# Nanobody swaps against a phage tail assembly protein

The target is a phage tail assembly protein from Mycobacteroides chelonae.

Target sequence: MSNVFTLDSYREEVEREFAPFKLQITEDVTLTLRNLIRIPETKRKKAFSLIEELQDVKASDSRDISDNGDSLDLAAAIGLQLIPLVADNETVANQLVEAIRDDVPLIMKVLEGWMEATQVGEATSSEG

Starting nanobody sequence: EVQLVESGGGLVQAGGSLRLSCVASGITFAFSRRAWYRQPPGNERDWVATISITGTKYADSVKGRFTVSRDNAKNTLYLQMNSLEPEDTATYYCWDAWRNIWGQGTLVTVSS

A model of the two together, with the target as the first chain:
Amino acid sequence: MSNVFTLDSYREEVEREFAPFKLQITEDVTLTLRNLIRIPETKRKKAFSLIEELQDVKASDSRDISDNGDSLDLAAAIGLQLIPLVADNETVANQLVEAIRDDVPLIMKVLEGWMEATQVGEATSSEG
Amino acid sequence: EVQLVESGGGLVQAGGSLRLSCVASGITFAFSRRAWYRQPPGNERDWVATISITGTKYADSVKGRFTVSRDNAKNTLYLQMNSLEPEDTATYYCWDAWRNIWGQGTLVTVSS
């Protein structure tokens, strides 16, 4: 048999290996947050910068326990900027941001859910 | 809970090589910044190398001799150390920025 492969089968492999995070916002609305590898090139530089900034904030909070609340607020603020950049639908993403912007624990739950899904996609060892 | 465990340290003669491993247990962020630091006897912890989504960076003292890499399938960070010198003697620690956690360290002793 030849080594001819279909583009659709490769798309399915990539989608499986770099799976998105899907968040049901309402019964009828689901927002997809893309794996970082699959975001559009035009958004990639800013998204990577925000990821690095987020990690800078998280790394610095261990020096001052009295500032743990401030560090979490900063991380949440960065996360709110990141959501529209990685989302498949910017309008829906902005609606989510407006709905949760004052609820830091909820923002962090969304961000952590996305991060966990990204780990699965990054684990590129799956043979699919 | 995520924990980091380093291994691969030991006694080696100058000019030799070692590969350190840092295994993470638990669910980690695949794009996390991870780094190696070292603490020479009686000194403060110094940065050695970093691997992140944007690439790798090295302290000037180890460029060309050390290589940091990661295997996300095994949740393992590596440090390949070549052309070792006595001043590389230290306890080596790995660090994960996303969780802001450290391993307990592995001792490397380079004899002249």

All structures and binding effects here are inferred by computation, not observed in experiments.

## T28K, R99Y

In the starting nanobody, the first reference, CDR1's T28 hydrogen-bonds through its backbone to target Q119, while CDR3's R99 has no steady partner. The mutant is a stronger predicted hit and becomes the reference. K28 rests against target E116, which Y99 grazes, and binder F31 gains target V120. Lysine plausibly suits the acidic neighbour, but neither swap is isolated.

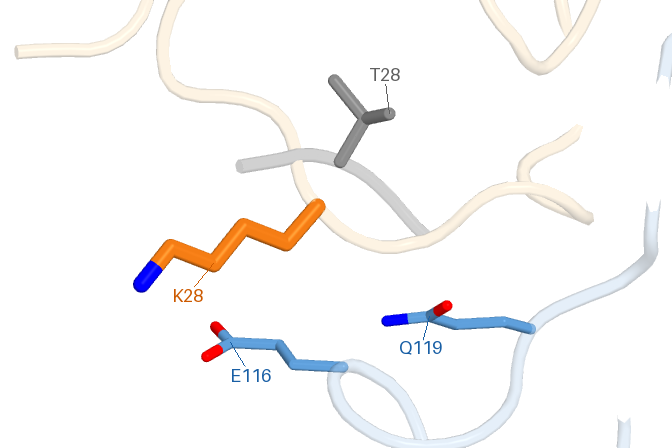
T28K near target E116 and Q119, with the old side chain gray, the new one orange and target residues blue. Throughout, dashed lines are the polar contacts of just the one model drawn; the text goes by what most predictions agree on, which may be fewer bonds.

## S32A, N100D

S32 in CDR1 brushes target Q55, and N100 in CDR3 brushes target K58 and A59. The mutant shows far poorer predicted binding. D100 hydrogen-bonds to target S62 and binder S52 to target E52, while binder R33 loses its bond to the target E52 backbone. These changes hardly explain so large a drop.

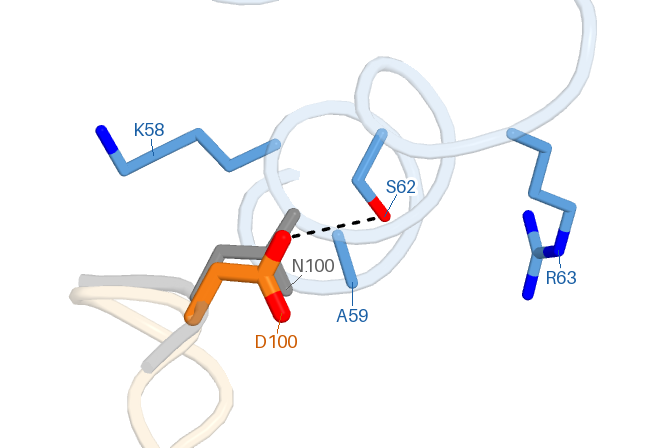
N100D beside target K58, A59, S62 and R63.

## F31K, T54V, W98M

F31 in CDR1 contacts target L36, I37 and V120, and T54 in CDR2 skims target F48 and E52. W98 in CDR3 lies against target L54, K58 and M115. Modelled binding falls far below the reference. No reliable pose emerges, perhaps because a charge enters a hydrophobic patch as aromatic packing disappears.

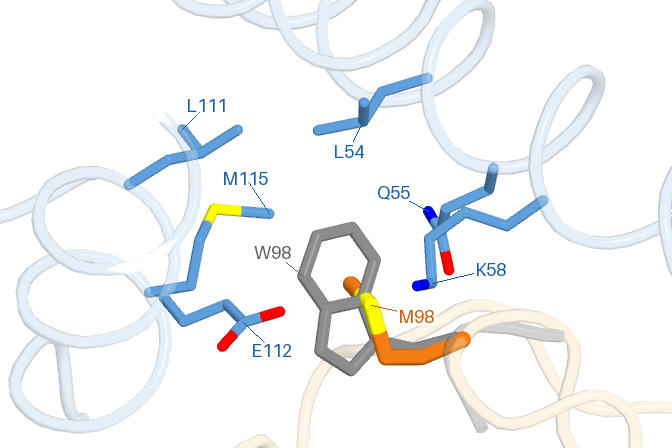
W98M overlaid on the reference pose, near target L54, K58 and M115.

## F29T, A30Q, F31I

Within CDR1, F29 touches target M115 and T118, A30 has no lasting contact, and F31 meets target L36, I37 and V120. This binder is a stronger predicted hit, and its swaps carry forward.

In a shifted pose, T29 hydrogen-bonds to the target M115 backbone, and Q30 to target Q119 and the backbone of V120 and G121. I31 nestles against target W114, M115, T118 and V120, its backbone bonding to target Q55. Binder W98 gains target L111 and a backbone bond to target K58. Together, the swaps seem to give exposed target backbone polar partners while keeping the hydrophobic patch covered.

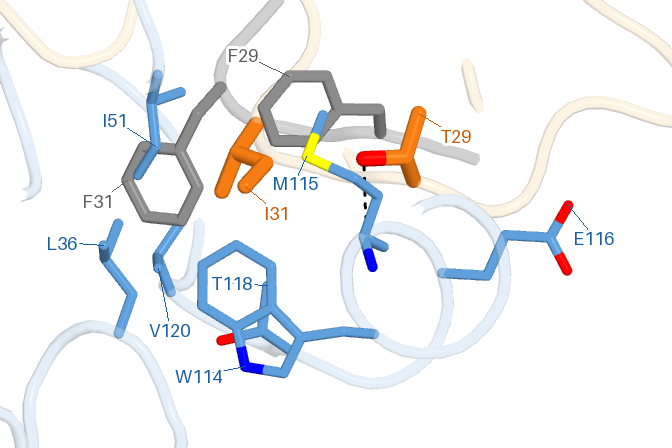
F31I and F29T among target L36, W114, M115, T118 and V120.

## T54L, Y58R, W98F

In CDR2, T54 grazes target E52, and Y58 target S125 and E127. W98 spans target L54, K58, L111, E112 and M115. The mutant shows much poorer computed binding and cannot be placed confidently. Phenylalanine may be too small to replace tryptophan, though the other swaps could contribute.

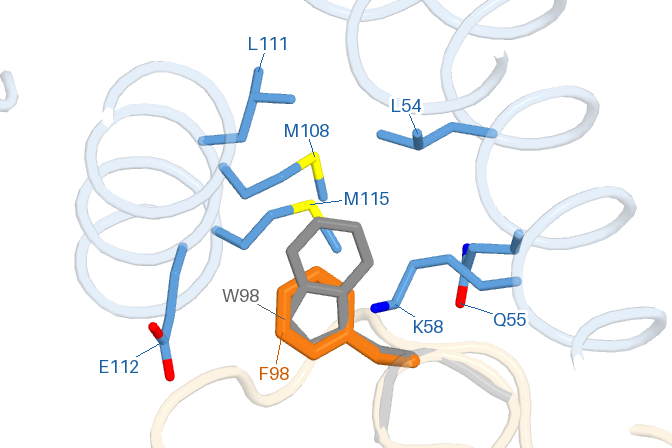
W98F overlaid on the reference pose, near target L54, K58, L111 and M115.

## I31L, S52K, I53S

I31 sits against target W114, M115, T118 and V120. In CDR2, S52 skims target E52 and I53 covers target F48 and I51. Predicted binding underperforms the reference. L31 meets target L36, M115 and V120, and K52 touches target E52, whose backbone bond to binder R33 disappears. S53 keeps only target F48, so reduced hydrophobic cover is one possible cause.

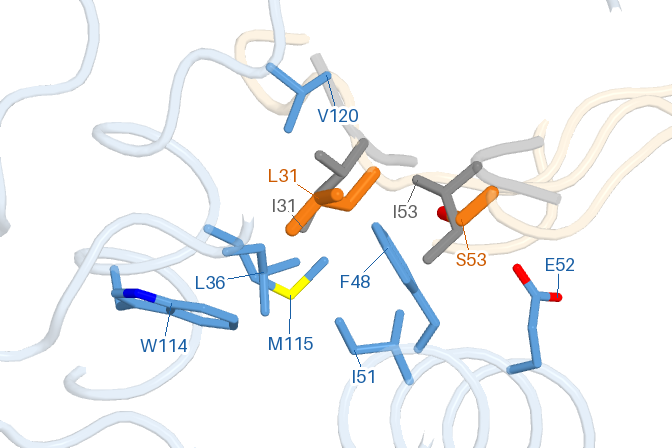
I31L and I53S with target L36, F48, I51 and M115.

## T29F, Q30D, I31F

T29 bonds to the target M115 backbone, Q30 to the target's Q119–G121 loop, and I31 fills the adjoining hydrophobic patch. The mutant is a far weaker predicted hit, with no dependable pose. Both phenylalanines were accommodated earlier, which casts suspicion on D30, shorter than glutamine and without a side-chain hydrogen-bond donor.

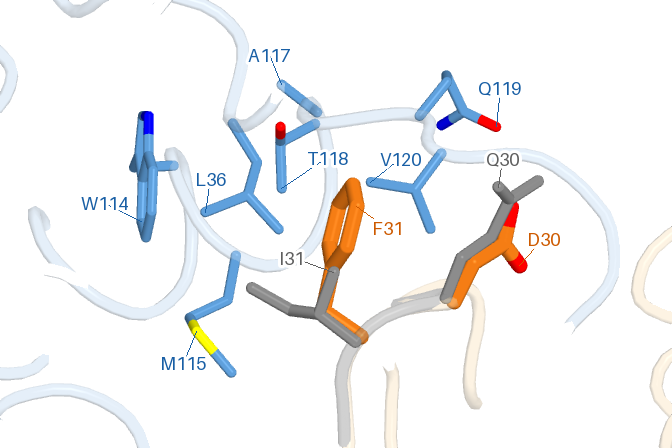
I31F and Q30D overlaid on the reference pose, near target M115, Q119 and V120.

## I53V, Y58T, A97E

I53 leans on target F48 and I51, and Y58 brushes target S125 and E127. CDR3's A97 lightly touches target Q55, K58 and A59. The mutant shows far poorer modelled binding. Its placement is uncertain; glutamate may fit badly in alanine's space, or valine may cover too little.

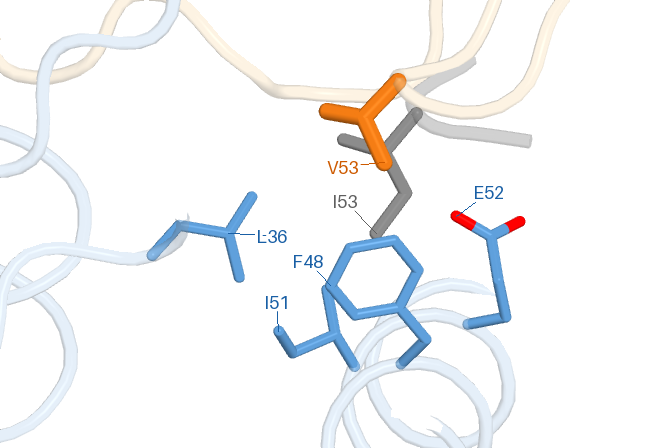
I53V overlaid on the reference pose, near target F48 and I51.

## I31D, Y58K, A97Y

I31 contacts target W114, M115, T118 and V120. Y58 only skims target S125 and E127, and A97 target Q55, K58 and A59. Computed binding trails the reference by a wide margin, and no convincing pose forms. Burying aspartate among nonpolar groups is probably costly, and tyrosine may crowd position 97.

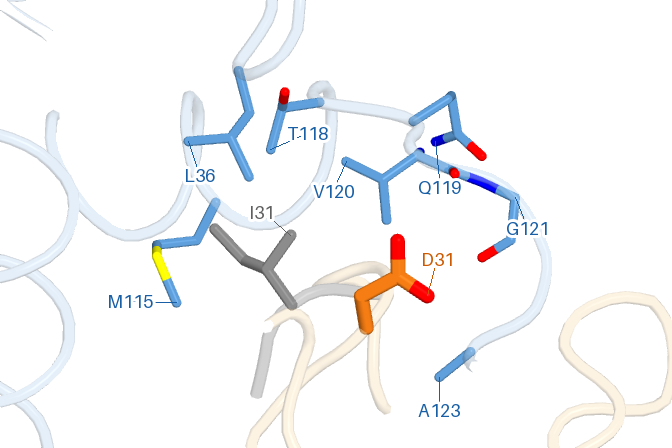
I31D overlaid on the reference pose, near target L36, M115 and V120.

## S52E, N100S

Binder S52 grazes target E52, and N100 hydrogen-bonds to the target K58 backbone. This binder is a weaker predicted hit. The new glutamate sits against target E52, S100 scarcely reaches target K58, and binder Q30 loses its loop hydrogen bonds, although binder I31 gains contacts. Charge repulsion and the lost bonds could both contribute.

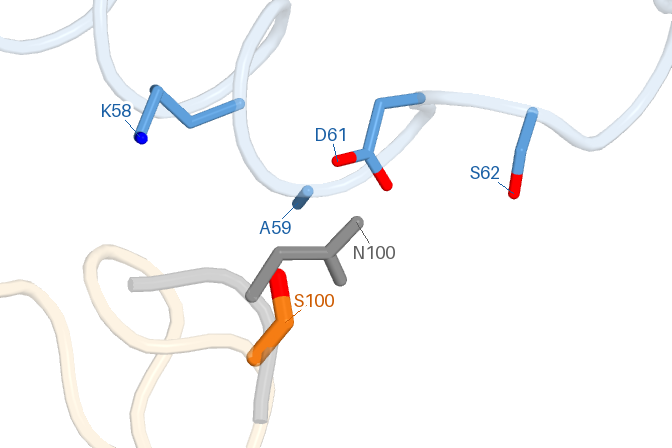
N100S beside target K58, A59, D61 and S62.

## Q30D, I31F, T54R

Q30 bonds to target Q119, V120 and G121, I31 occupies the patch around target M115, and T54 brushes target E52. The mutant shows much poorer predicted binding. Pairing D30 with F31 again leaves no trustworthy pose, suggesting that this pair suits the site badly, without separating their effects.

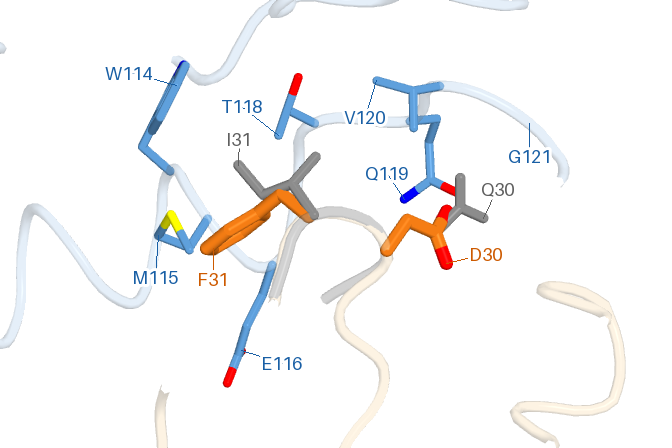
I31F and Q30D overlaid on the reference pose, near target W114, M115, Q119 and G121.

## R33P, Y99R

R33 in CDR1 forms salt bridges with target E52 and D56, and its backbone bonds to target Q55. Y99 hydrogen-bonds to target E116. Modelled binding greatly underperforms the reference, and the pose is unresolved. R99 was present at the start, so proline, lacking both charge and a backbone NH, is the likelier cause.

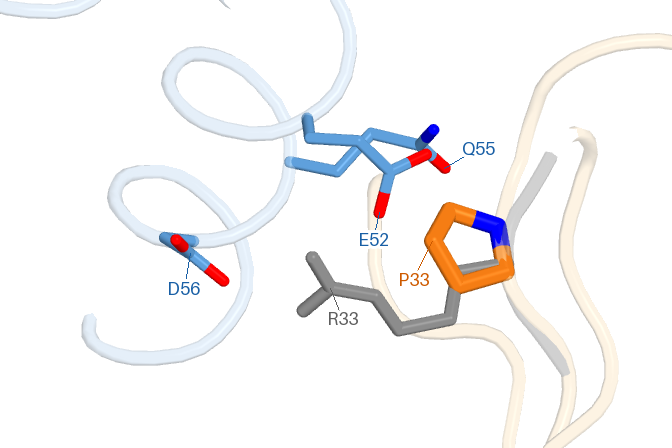
R33P overlaid on the reference pose, near target E52, Q55 and D56.

## I31L, R33Q, Y99R

I31 lies in the patch around target M115, R33 pairs with target E52 and D56, and Y99 bonds to target E116. The mutant is a far weaker predicted hit. The pose moves, with L31 meeting target L36, F48, M115 and Q119, and R99 only grazing target E112 and E116. Q33 hydrogen-bonds to target D56 but forms no salt bridge, while binder T29 and Q30 lose hydrogen bonds. Removing the charge at 33 may unsettle CDR1.

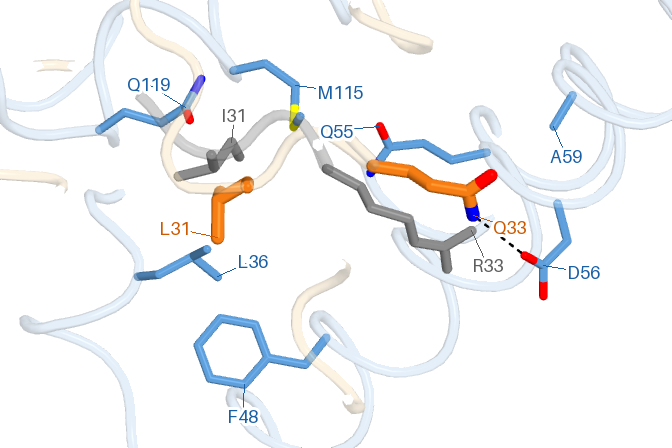
I31L and R33Q with target L36, F48, Q55, D56 and M115.

## I31L, R33K, T54E

I31 touches target W114, M115, T118 and V120, R33 bridges target E52 and D56, and T54 skims target E52. The mutant shows better predicted binding and becomes the reference.

L31 adds target L36 to isoleucine's contacts, K33 keeps the salt bridges, and E54 meets target F48 despite lying near the like-charged target E52. Binder W98 loses target L111, but the framework joins in: R70 contacts target S125, and the N72 and A73 backbones bond to target E122. Broader contact with the positive charge preserved may explain the gain, though no single swap can be credited.

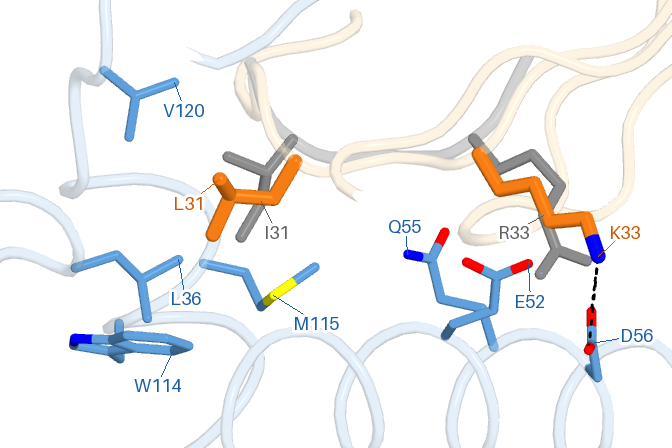
I31L and R33K with target L36, E52, D56, W114 and M115.

## Q30L, W98N, N100W

Q30 bonds to the target's Q119–G121 loop, W98 spans target L54, Q55, K58, E112 and M115, and N100 touches target A59. Predicted binding falls far short of the reference, with no reliable pose. Leucine cannot make glutamine's side-chain bonds, and asparagine lacks tryptophan's broad face; either loss could matter.

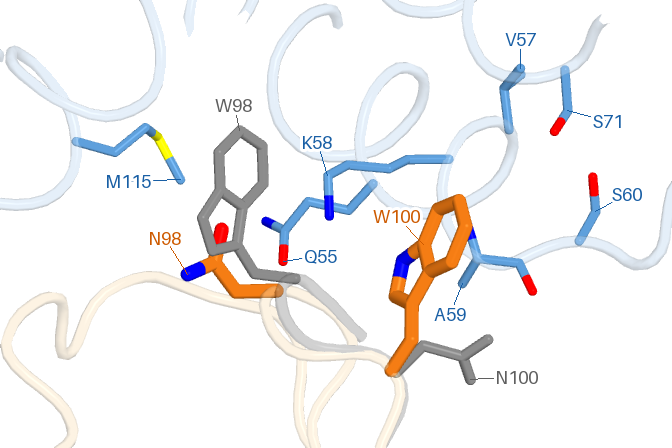
W98N and N100W overlaid on the reference pose, near target Q55, K58, A59 and M115.

## K33V, E54H, W98L

K33 pairs with target E52 and D56, E54 contacts target F48, and W98 lies between target K58 and M115. This binder is a much weaker predicted hit and cannot be positioned with confidence. Losing the positive charge and the large ring together is a plausible reason.

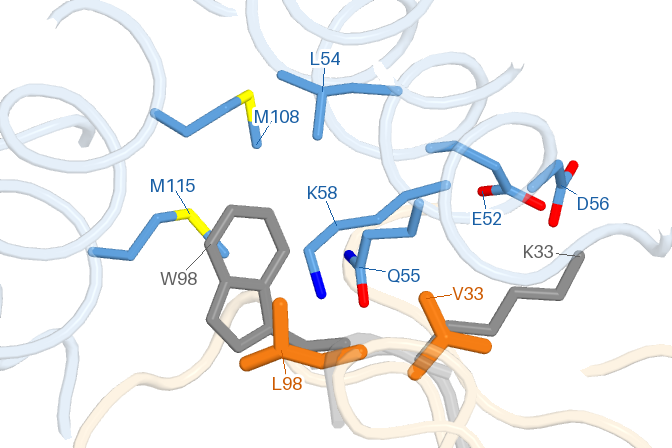
W98L and K33V overlaid on the reference pose, near target E52, D56, K58 and M115.

## T29K, Q30R, Y99N

T29 hydrogen-bonds to the target M115 backbone, Q30 to the following target loop, and Y99 to target E116. The mutant shows far poorer computed binding and an uncertain pose. Although the target is acidic, long cationic side chains may not fit where neutral ones bond closely to its backbone.

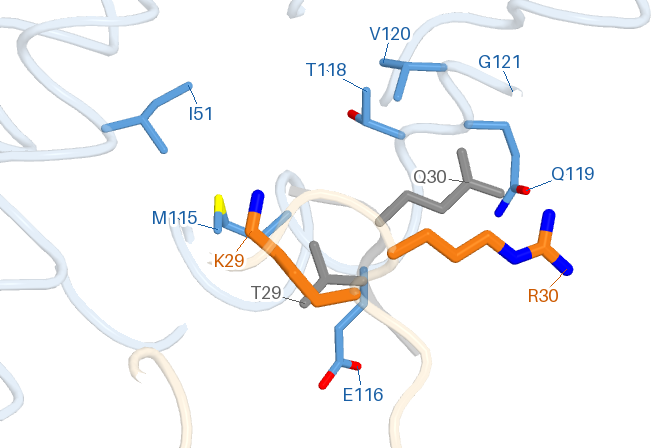
Q30R and T29K overlaid on the reference pose, near target M115, E116, Q119 and V120.

## Q30S, G55A, Y99H

Q30 bonds to target Q119, V120 and G121, and Y99 to target E116, while CDR2's G55 has no steady contact. Modelled binding underperforms the reference. In a shifted pose, S30 bonds to target Q119 and V120 but not G121, H99 merely brushes target Q119, and A55 remains unengaged. Binder L31 loses target W114, and some framework contacts go. Shorter reach at 30 and 99 may be responsible.

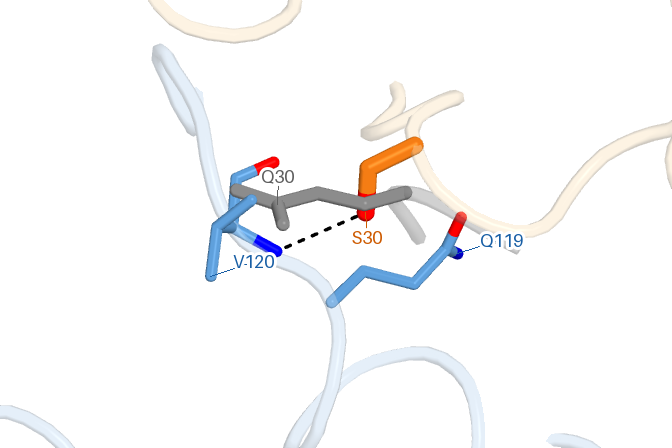
Q30S near target Q119 and V120, with the old binder overlaid on the new pose.

## S52I, T56S, W98D

Binder S52 hydrogen-bonds to target E52, its CDR2 neighbour T56 has no lasting partner, and W98 covers target L54, Q55, K58, E112 and M115. The mutant is a far weaker predicted hit, lacking a credible pose. Aspartate probably suits this partly hydrophobic site near target E112 poorly, and isoleucine removes serine's bonding hydroxyl.

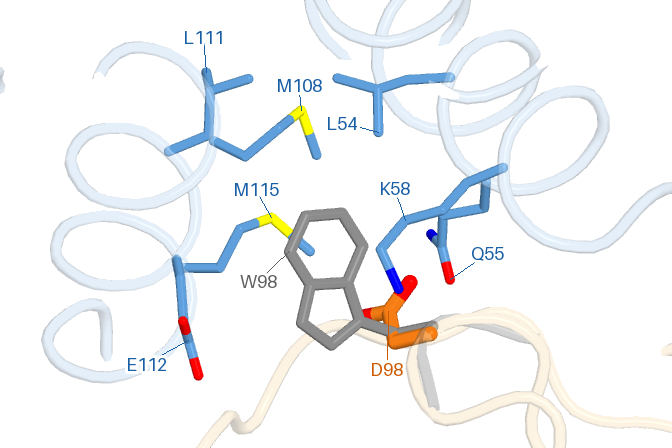
W98D overlaid on the reference pose, near target L54, K58, E112 and M115.

## What the predictions favor

The best design is the I31L, R33K, T54E mutant, which also inherits T28K, F29T, A30Q and R99Y. Its predicted binding is far better than that of the start, and its modelled interface is moderately confident.

Final sequence: EVQLVESGGGLVQAGGSLRLSCVASGIKTQLSKRAWYRQPPGNERDWVATISIEGTKYADSVKGRFTVSRDNAKNTLYLQMNSLEPEDTATYYCWDAWYNIWGQGTLVTVSS

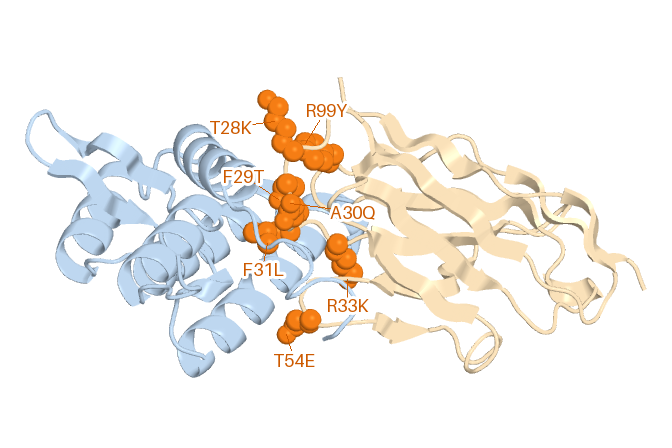
The final complex, with the target pale blue, the binder pale orange and side chains that differ from the start as orange spheres.

CDR1 carries much of the interface. The predictions favor neutral polar side chains at 29 and 30, with threonine bonding to the target M115 backbone and glutamine reaching the target's Q119–G121 loop. They favor leucine or isoleucine at 31, against target W114, M115 and V120, and lysine or arginine at 33, between target E52 and D56.

In CDR2, they favor a small polar S52 beside target E52 and a hydrophobic I53 over target F48 and I51. In CDR3, they favor the broad ring of W98 across the target's helices, with Y99 joining CDR1's K28 at target E116.

The predictions argue against charges at binder positions 29 to 31, a neutral residue at 33, an acid at 52, enlarging A97 and replacing W98. Every mutant combines swaps, so these preferences are inferences, best supported where the pattern recurs, as at 30, 33 and 98.